Design review of a minibinder against an Actinomycetes metallopeptidase

The target was a metallopeptidase family protein from Actinomycetes, possibly a single domain of it.

Target sequence: MVDVSPERFDALVDEAIDRIPTQFLDQLDQVIIQVHPYNLDEPTLLGLYEGIPLTERSNNHWGPPDQISLYRDMLCRISRTEEELVEQIRVTLLHEIGHYFGLEEEDLDRLGYG

Its site combined a hydrophobic patch (P21, F24, L94, F101, L103, L111, Y113), a charged edge (E104, D107, R110) and a stretch from L54 to R57 where a helix ran into a loop.

Starting binder, 64 residues: PIYINASSSSSEREILREFIDIMQEKLRELEREEYDDDDISPAEREARKRRYEALKELIEKFKQ

Predicted complex (target, then binder):
């Protein structure tokens, strides 16, 4: 429902990142955050973590960076204001960061990050 | 200047504590699975051990 330009969306992502504990951000080594219009295979996804979780990495971490994808169209669709959008992005990021830390869906659902 | 500093700072500490609590529960689950050792391969056993130790180390970092 909120209508924002791609540039404005990226700025709101920056605001959401500012609301994440720096302790978590310090652990995001070799992880990039990307924005896509939607996930082609699962168009209702808000975000997706793809990579090797921190708890499963060897001392020799190799390969391309892990990715946290944010899906702009669905995030905007479920948000009524830019303030709601920033909060939805923050919640989505915390969910995917949880996967990076090795948490599973059941773990994240228990505290409302699912 | 008007600011809502305490609310923002409290929110970050609360999120950190919530994640630490979840991760500690996950750590306890991994310990229980080690005691319930059944037909897992040596590779899977080693992977569980690495997961446990990495998670434990991460929790310690967040508490500092």
């Amino acid at each position: 429902m909120v209508d924002v330009s791609p540039e404005r969306f990226d700025a709101l992502v920056d605001e959401a990142i500012d609301r994440i504990p720096t302790q978590f951000l310090d652990q995001l080594d070799q992880v990039i955050i990307q924005v896509h219009p939607y996930n082609l295979d699962e168009p209702t996804l808000l975000g997706l973590y793809e990579g090797i979780p921190l708890t499963e990495r060897s001392n020799n971490h190799w390969g391309p960076p892990d990715q946290i994808s944010l899906y702009r169209d669905m995030l905007c669709r479920i948000s009524r204001t830019e303030e709601e959008l920033v909060e939805q992005i923050r919640v989505t990021l915390l969910h995917e960061i949880g996967h990076y830390f090795g948490l599973e869906e059941e773990d994240l659902d228990r505290l409302g990050y699912g | 200047p008007i600011y809502i500093n305490a609310s923002s700072s409290s929110s970050e500490r609360e999120i950190l504590r919530e994640f630490i609590d979840i991760m500690q529960e996950k750590l306890r689950e991994l310990e229980r699975e080690e005691y319930d050792d059944d037909d897992i391969s040596p590779a899977e056993r080693e992977a569980r051990k690495r997961r446990y130790e990495a998670l434990k180390e991460l929790i310690e970092k967040f508490k500092q």

The binder's first helix laid I15, L16, F19, I22 and M23 against the patch and presented K26 and E29 to the charged edge. Its second helix met target T55 through R51, A54 and L55, and rejoined the patch through L58 and F62. All structures and binding effects described here were computed, not measured. Each candidate was built from and compared with the reference, meaning the best design up to that point.

1. The first candidate combined I15L and A54N. Binder I15 had rested on target P21, F24 and L94, and A54 on target T55. The edits were predicted to diminish binding and were dropped. The leucine added target Y113, and the asparagine hydrogen-bonded to the backbone of target L54, T55 and R57, but binder F19 lost target L94. Altered branching at position 15 may have disturbed the neighboring packing.

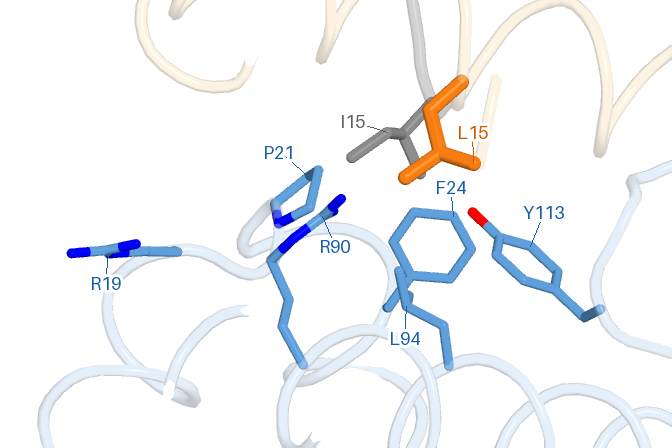
Edit I15L near target P21, F24, L94 and Y113, with the old side chain gray, the new one orange and target residues blue. Throughout, dashed lines are the polar contacts of just the one model drawn; the text counts only contacts that most of the models share.

2. I22V was paired with A54N. Binder I22 had touched target L103, D107 and L111, while A54 lay against target T55. The predicted effect was positive, and this candidate became the reference. The valine kept target D107 and L111, and the asparagine bonded to the backbone of target T55 and R57. Those bonds, which an alanine side chain cannot make, plausibly helped, although neither edit was tested alone.

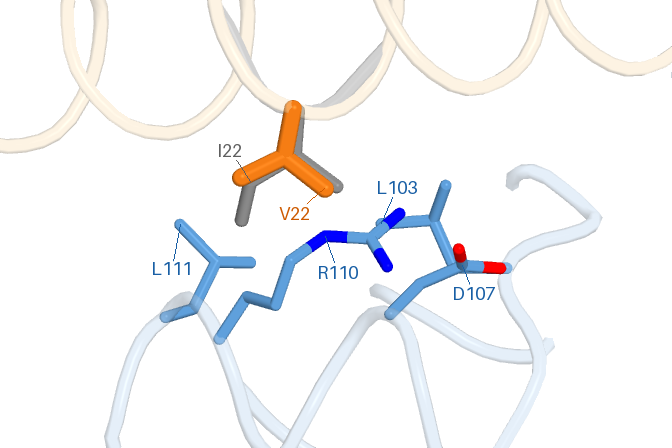
Edit I22V beside target L103, D107 and L111.

3. S7Q, F19V and N54W came together. Binder S7 had no lasting contact, F19 spanned target F24, L94, F101, L103, L111 and Y113, and N54 bonded to the target backbone. The candidate was far less likely to bind, by the model, and was set aside. The binder shifted, the valine reached only target F24 and L111, and the tryptophan packed without hydrogen bonds. The glutamine stayed free. Lost aromatic coverage and lost bonds could both have contributed.

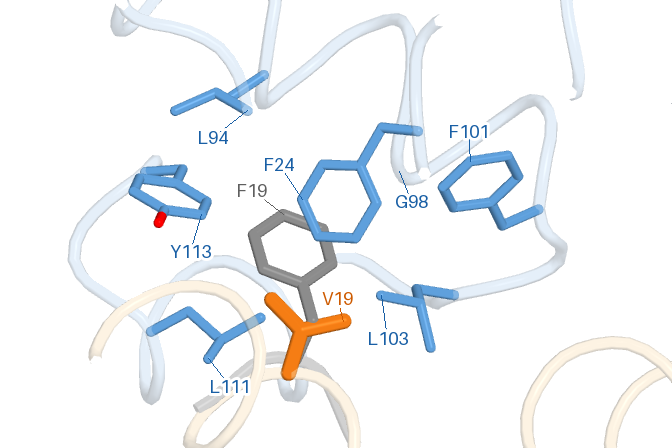
Edit F19V among target F24, L94, F101, L103, L111 and Y113.

4. The edits here were Y3P, S8L and F62L. Binder Y3 and S8 had no regular partners, whereas F62 met target Q23, F24, Q27 and F101. Predicted binding was essentially unchanged, so the reference stood. Binder L8 reached target P21, and L62 kept all but target Q27. An aromatic ring appeared dispensable at position 62, unless the edits offset one another.

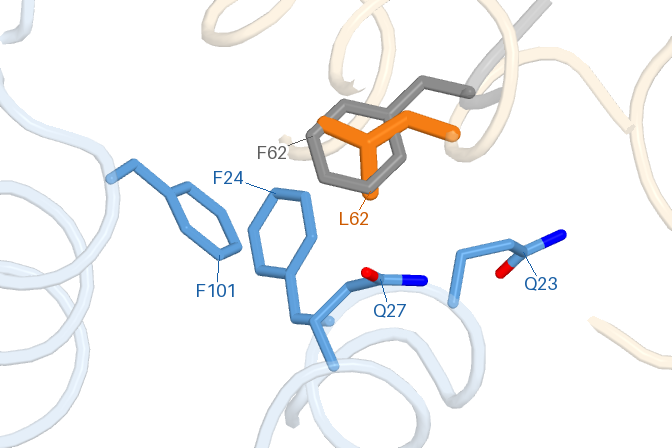
Edit F62L with target Q23, F24, Q27 and F101.

5. P1R accompanied I15F. Binder P1 lay in a loop without steady contact, and I15 sat among target P21, F24 and L94. The pair was expected to reduce affinity sharply and was not kept. The binder could not be placed reliably, leaving no contacts to interpret. A phenyl ring may have been too bulky at position 15, though a role for P1R was not excluded.

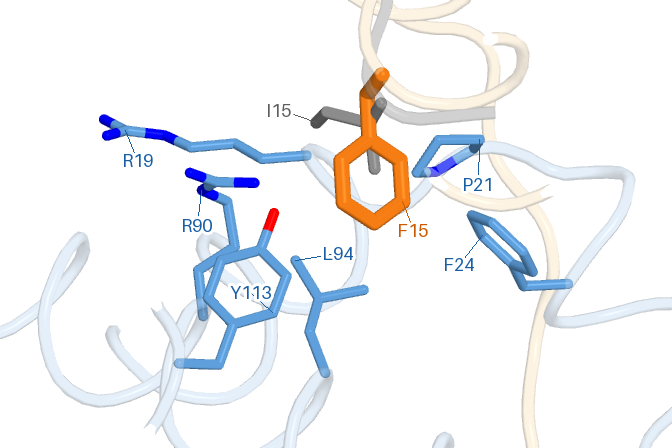
Edit I15F near target P21, F24 and L94.

6. E12K alone reversed the charge of a first-helix residue that had touched only target P21. It was predicted to boost binding and was carried forward. The lysine hydrogen-bonded to the backbone of target D18 and lay along target R19, I20 and P21. It probably suited this helix end because its long chain could pack while its amine donated a bond to a carbonyl, which glutamate cannot do.

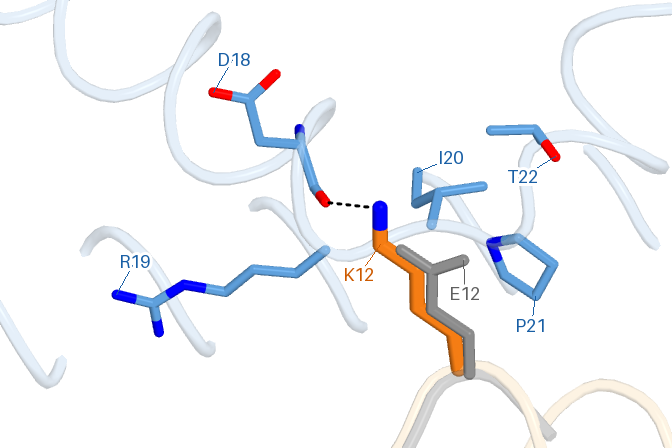
Edit E12K beside target D18, R19, I20 and P21.

7. This candidate carried K12E, V22L and M23F. Binder K12 had engaged target D18 through P21, V22 now touched target L103, D107 and L111, and M23 met target L103. The predicted effect was strongly negative, and the reference held. The glutamate retained only target P21, the leucine found no new partner, and the phenylalanine added target F101. Binder F19 lost target L94 and F101, and K26 lost its salt bridge to target E104. Undoing E12K likely explained part of the decline, with crowding near binder F19 perhaps adding to it.

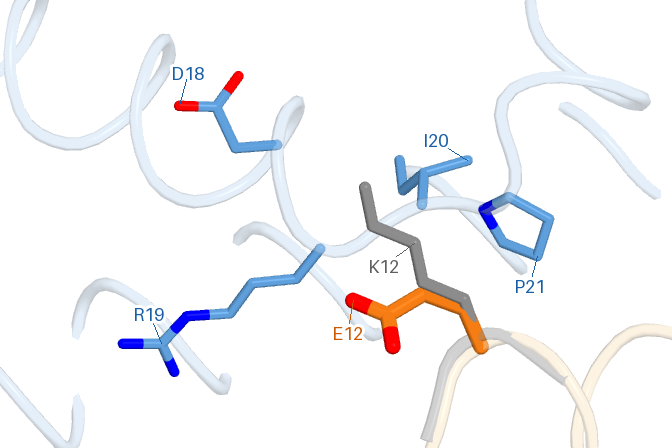
Edit K12E with target D18, R19, I20 and P21.

8. S8L, S11F and F62L were made together. Neither serine had engaged the target consistently, and binder F62 had leaned on target Q23, F24, Q27 and F101. The set was predicted to stabilize the complex, and all three edits entered the reference. Binder L8 packed against target R19 and F11 against target R90, while L62 kept target Q23 and F24. Arginine offers both an aliphatic stem and a flat charged face for such packing. Comparison with candidate 4 pointed toward S11F, but differences at positions 3 and 12 prevented firm credit.

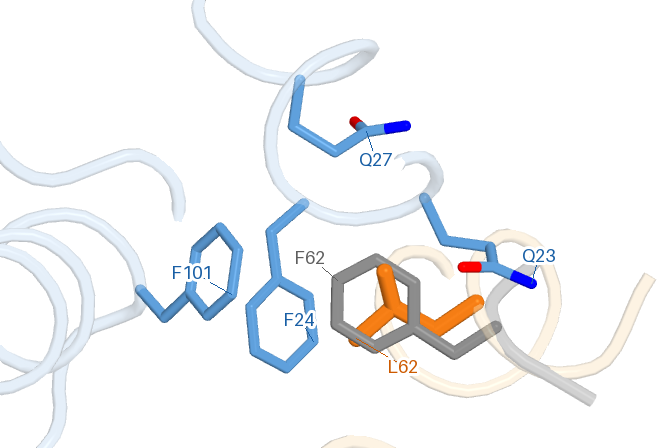
Edit F62L near target Q23, F24, Q27 and F101.

9. I15T, E25D and L58R spanned both helices. Binder I15 had contacted target P21, F24 and L94, E25 had grazed target R110, and L58 had met target Q27, L54 and F101. Binding was predicted to diminish greatly, and the edits were discarded. The threonine held only target P21, the arginine lost target Q27, and binder N54 lost two backbone bonds. The aspartate formed a salt bridge with target R110, apparently too little to offset polar groups at two hydrophobic positions.

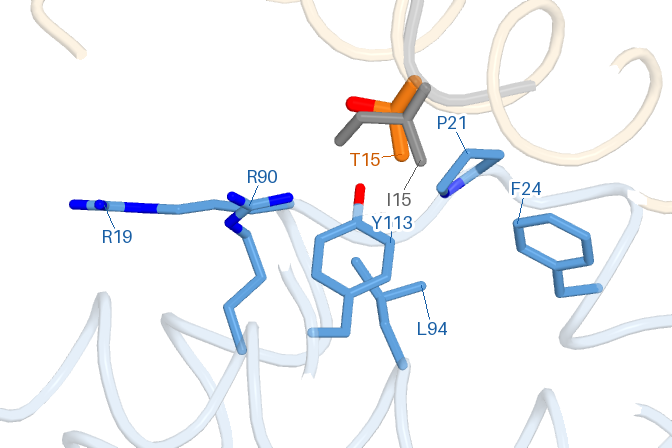
Edit I15T among target P21, F24 and L94.

10. L16I was combined with R51S. Binder L16 had covered target P21, Q23 and F24, and R51 had rested on target T55. By the model, this candidate was less likely to bind, so the reference remained. The isoleucine kept the same partners, and the serine bonded to the backbone of target T55. Farther off, binder L8 lost target R19 and E29 lost its salt bridge to target R110. Contacts at the edited positions did not explain the decline.

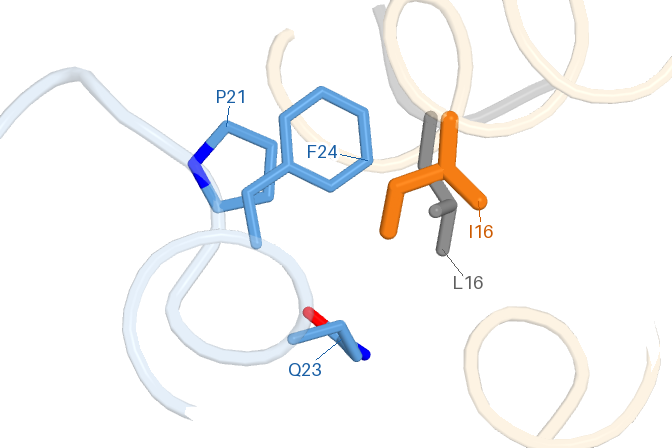
Edit L16I beside target P21, Q23 and F24.

11. Next came F11N, I15M and N54I. Binder F11 had lain on target R90, I15 on target P21, F24 and L94, and N54 had bonded to the backbone of target L54, T55 and R57. The combination was predicted to destabilize the complex severely and was dropped. The new asparagine found no stable partner, the methionine traded target F24 for R90, and the isoleucine packed without hydrogen bonding. Any of these losses could have mattered.

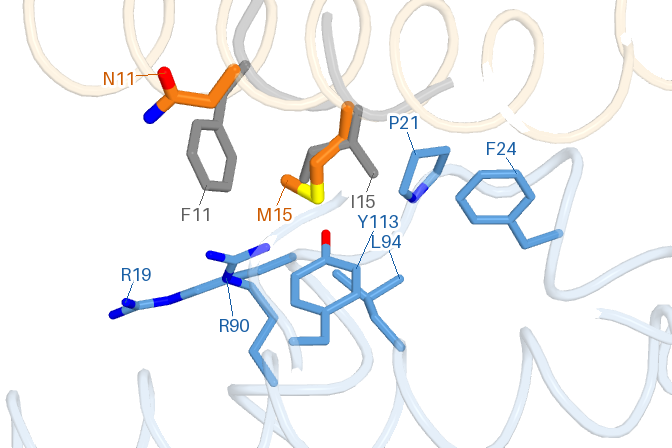
Edits I15M and F11N with target P21, F24, R90 and L94.

12. R51L was a single edit in the second helix, where the arginine had packed against target T55. It was expected to reduce affinity greatly and was not adopted. No dependable bound arrangement emerged, so contacts could not explain the result. Leucine's branched, nonpolar shape may have been a poor fit there.

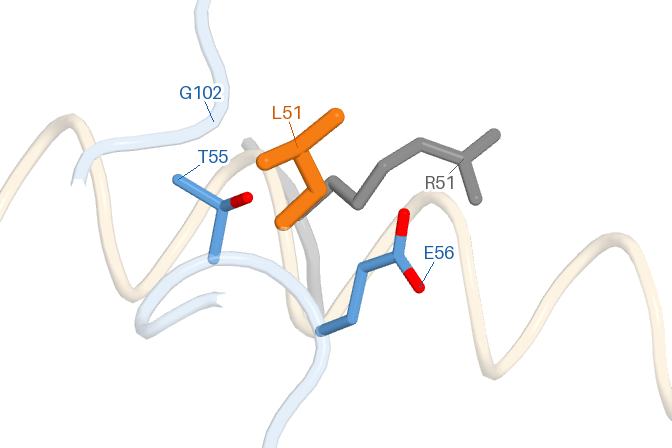
Edit R51L, laid onto the reference's pose, near target T55, E56 and G102.

13. E29G and R51A shortened two side chains. Binder E29 had formed a salt bridge with target R110 while close to the like charges of target E106 and D107, and R51 had touched target T55. The predicted effect was roughly neutral, leaving the reference in place. The glycine made no lasting contact, the alanine only brushed target T55, and binder E25 took over the bridge to target R110. That exchange, with less repulsion, may have balanced the losses.

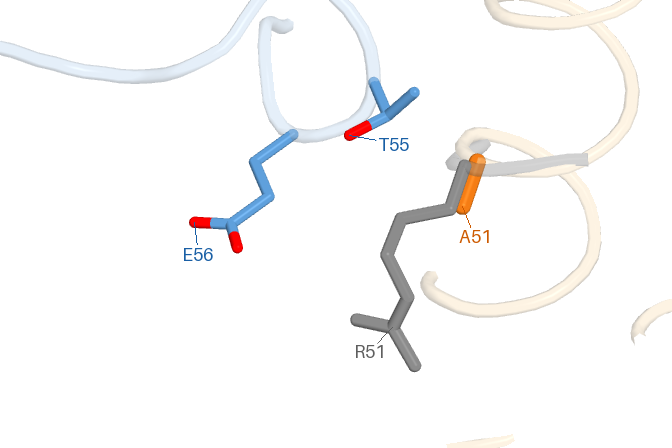
Edit R51A beside target T55 and E56.

14. I15P and N54L replaced the isoleucine on target P21, F24 and L94 and the asparagine bonded to the target backbone. The model made this candidate much less likely to bind, and it was set aside. The binder moved, its N-terminus meeting target L46, L48 and H95 as binder L8, F11 and K12 lost contacts. The proline missed target F24, and the leucine merely touched target T55. Helix distortion by proline and the missing asparagine bonds were both plausible causes.

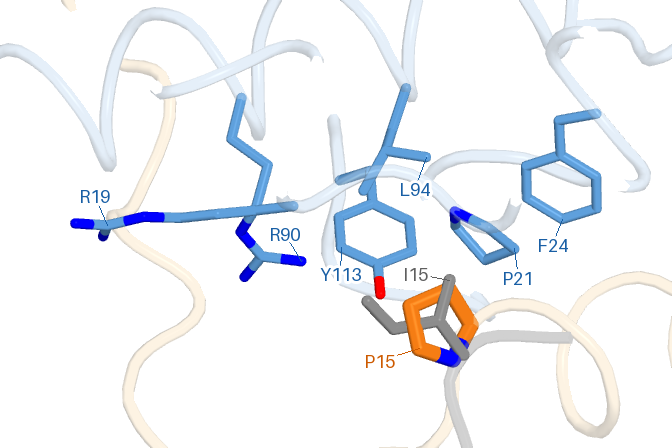
Edit I15P near target P21, F24 and L94.

15. L8I, F19H and R50Y were introduced together. Binder L8 had touched target R19, F19 had covered much of the hydrophobic patch, and R50 had bonded to the backbone of target E56 and R57. A large negative effect was predicted, and the reference stayed. The isoleucine scarcely reached target D18, and the tyrosine bonded to the backbone of target R57 and S58. The histidine lost target L94 and L103, while binder I15 lost target F24. A smaller, more polar ring in the patch was the likeliest cause, though it was not isolated.

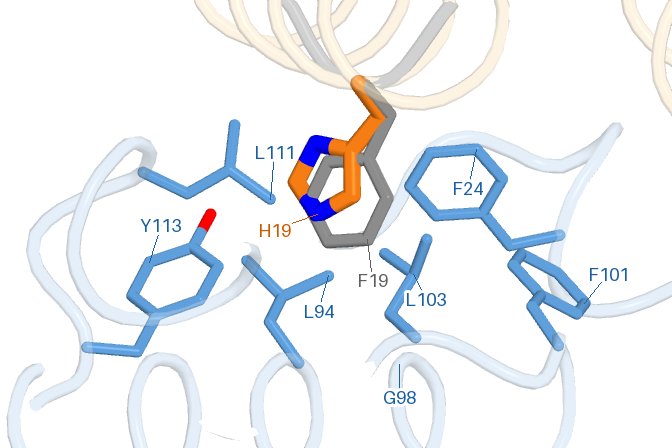
Edit F19H among target F24, L94, L103, L111 and Y113.

16. R51A was tested alone, at the arginine resting on target T55. Expected affinity stayed about level, and the edit was not carried forward. The alanine still packed against target T55. This suggested that the arginine was dispensable and that candidate 12 had suffered from something particular to leucine.

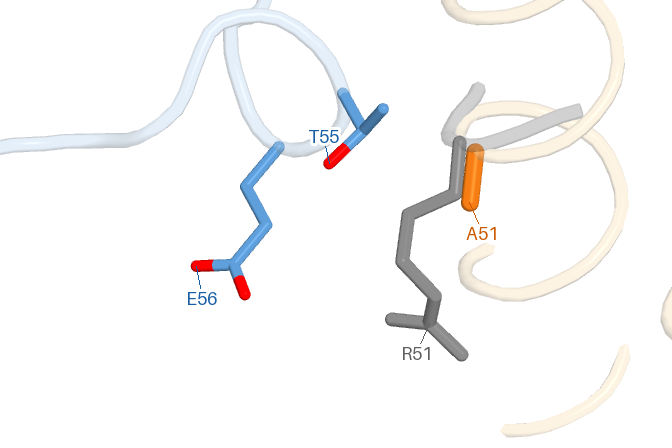
Edit R51A with target T55 and E56.

17. L8V, F11Y and E29Q all lay in the first helix. The old residues had respectively packed on target R19, packed on target R90 and formed a salt bridge with target R110. The edits were predicted to diminish binding and were not kept. Neither the valine nor the glutamine held a steady contact, while the tyrosine kept its packing and added a hydrogen bond to target R90. The lost contacts may have outweighed that bond.

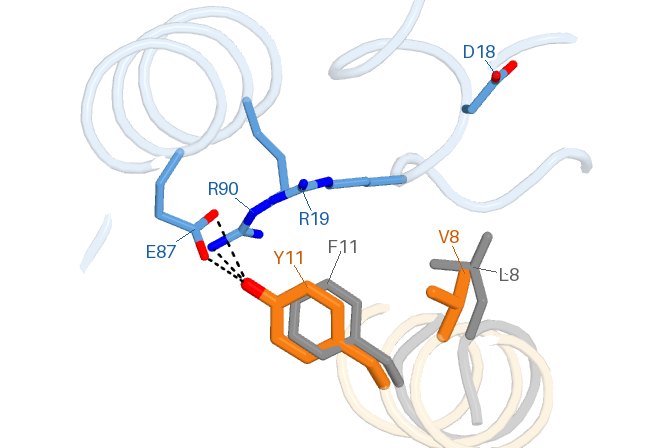
Edits F11Y and L8V near target D18, R19, E87 and R90.

The best design overall was candidate 8, which carried S8L, S11F, E12K, I22V, A54N and F62L. It was far more likely to bind than the starting design, by the model, and its interface was predicted with confidence.

Final sequence: PIYINASLSSFKREILREFIDVMQEKLRELEREEYDDDDISPAEREARKRRYENLKELIEKLKQ

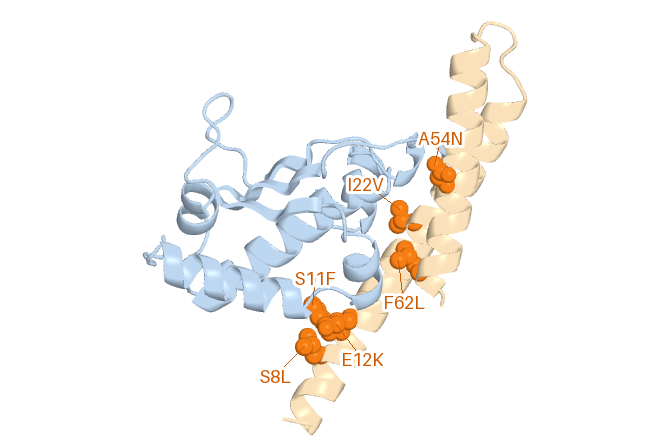
The whole final complex, with the target pale blue, the binder pale orange and side chains that differ from the start as orange spheres.

The predictions favored a hydrophobic center built on binder I15 and F19, with isoleucine against target P21, F24 and L94 and a large nonpolar ring across the patch. Binder L16, V22, M23 and L58 surrounded them, and leucine sufficed at position 62. Every candidate that altered position 15 or 19 lost predicted affinity, although each also carried other edits.

Around that center, the predictions favored hydrogen-bond donors facing the target backbone: lysine at binder position 12, the only gain traced to a single edit, and asparagine at 54. They also favored a design with leucine at 8 and phenylalanine at 11 against target R19 and R90. Binder K26 paired with target E104 and D107 but was never varied, while E29 and R51 appeared replaceable by small residues. The clearest thing to avoid was leucine at 51. On the weaker evidence of combined edits, the predictions also disfavored smaller or polar residues at 19, any reshaping of 15, hydrophobic replacements for the asparagine at 54, and arginine at 58.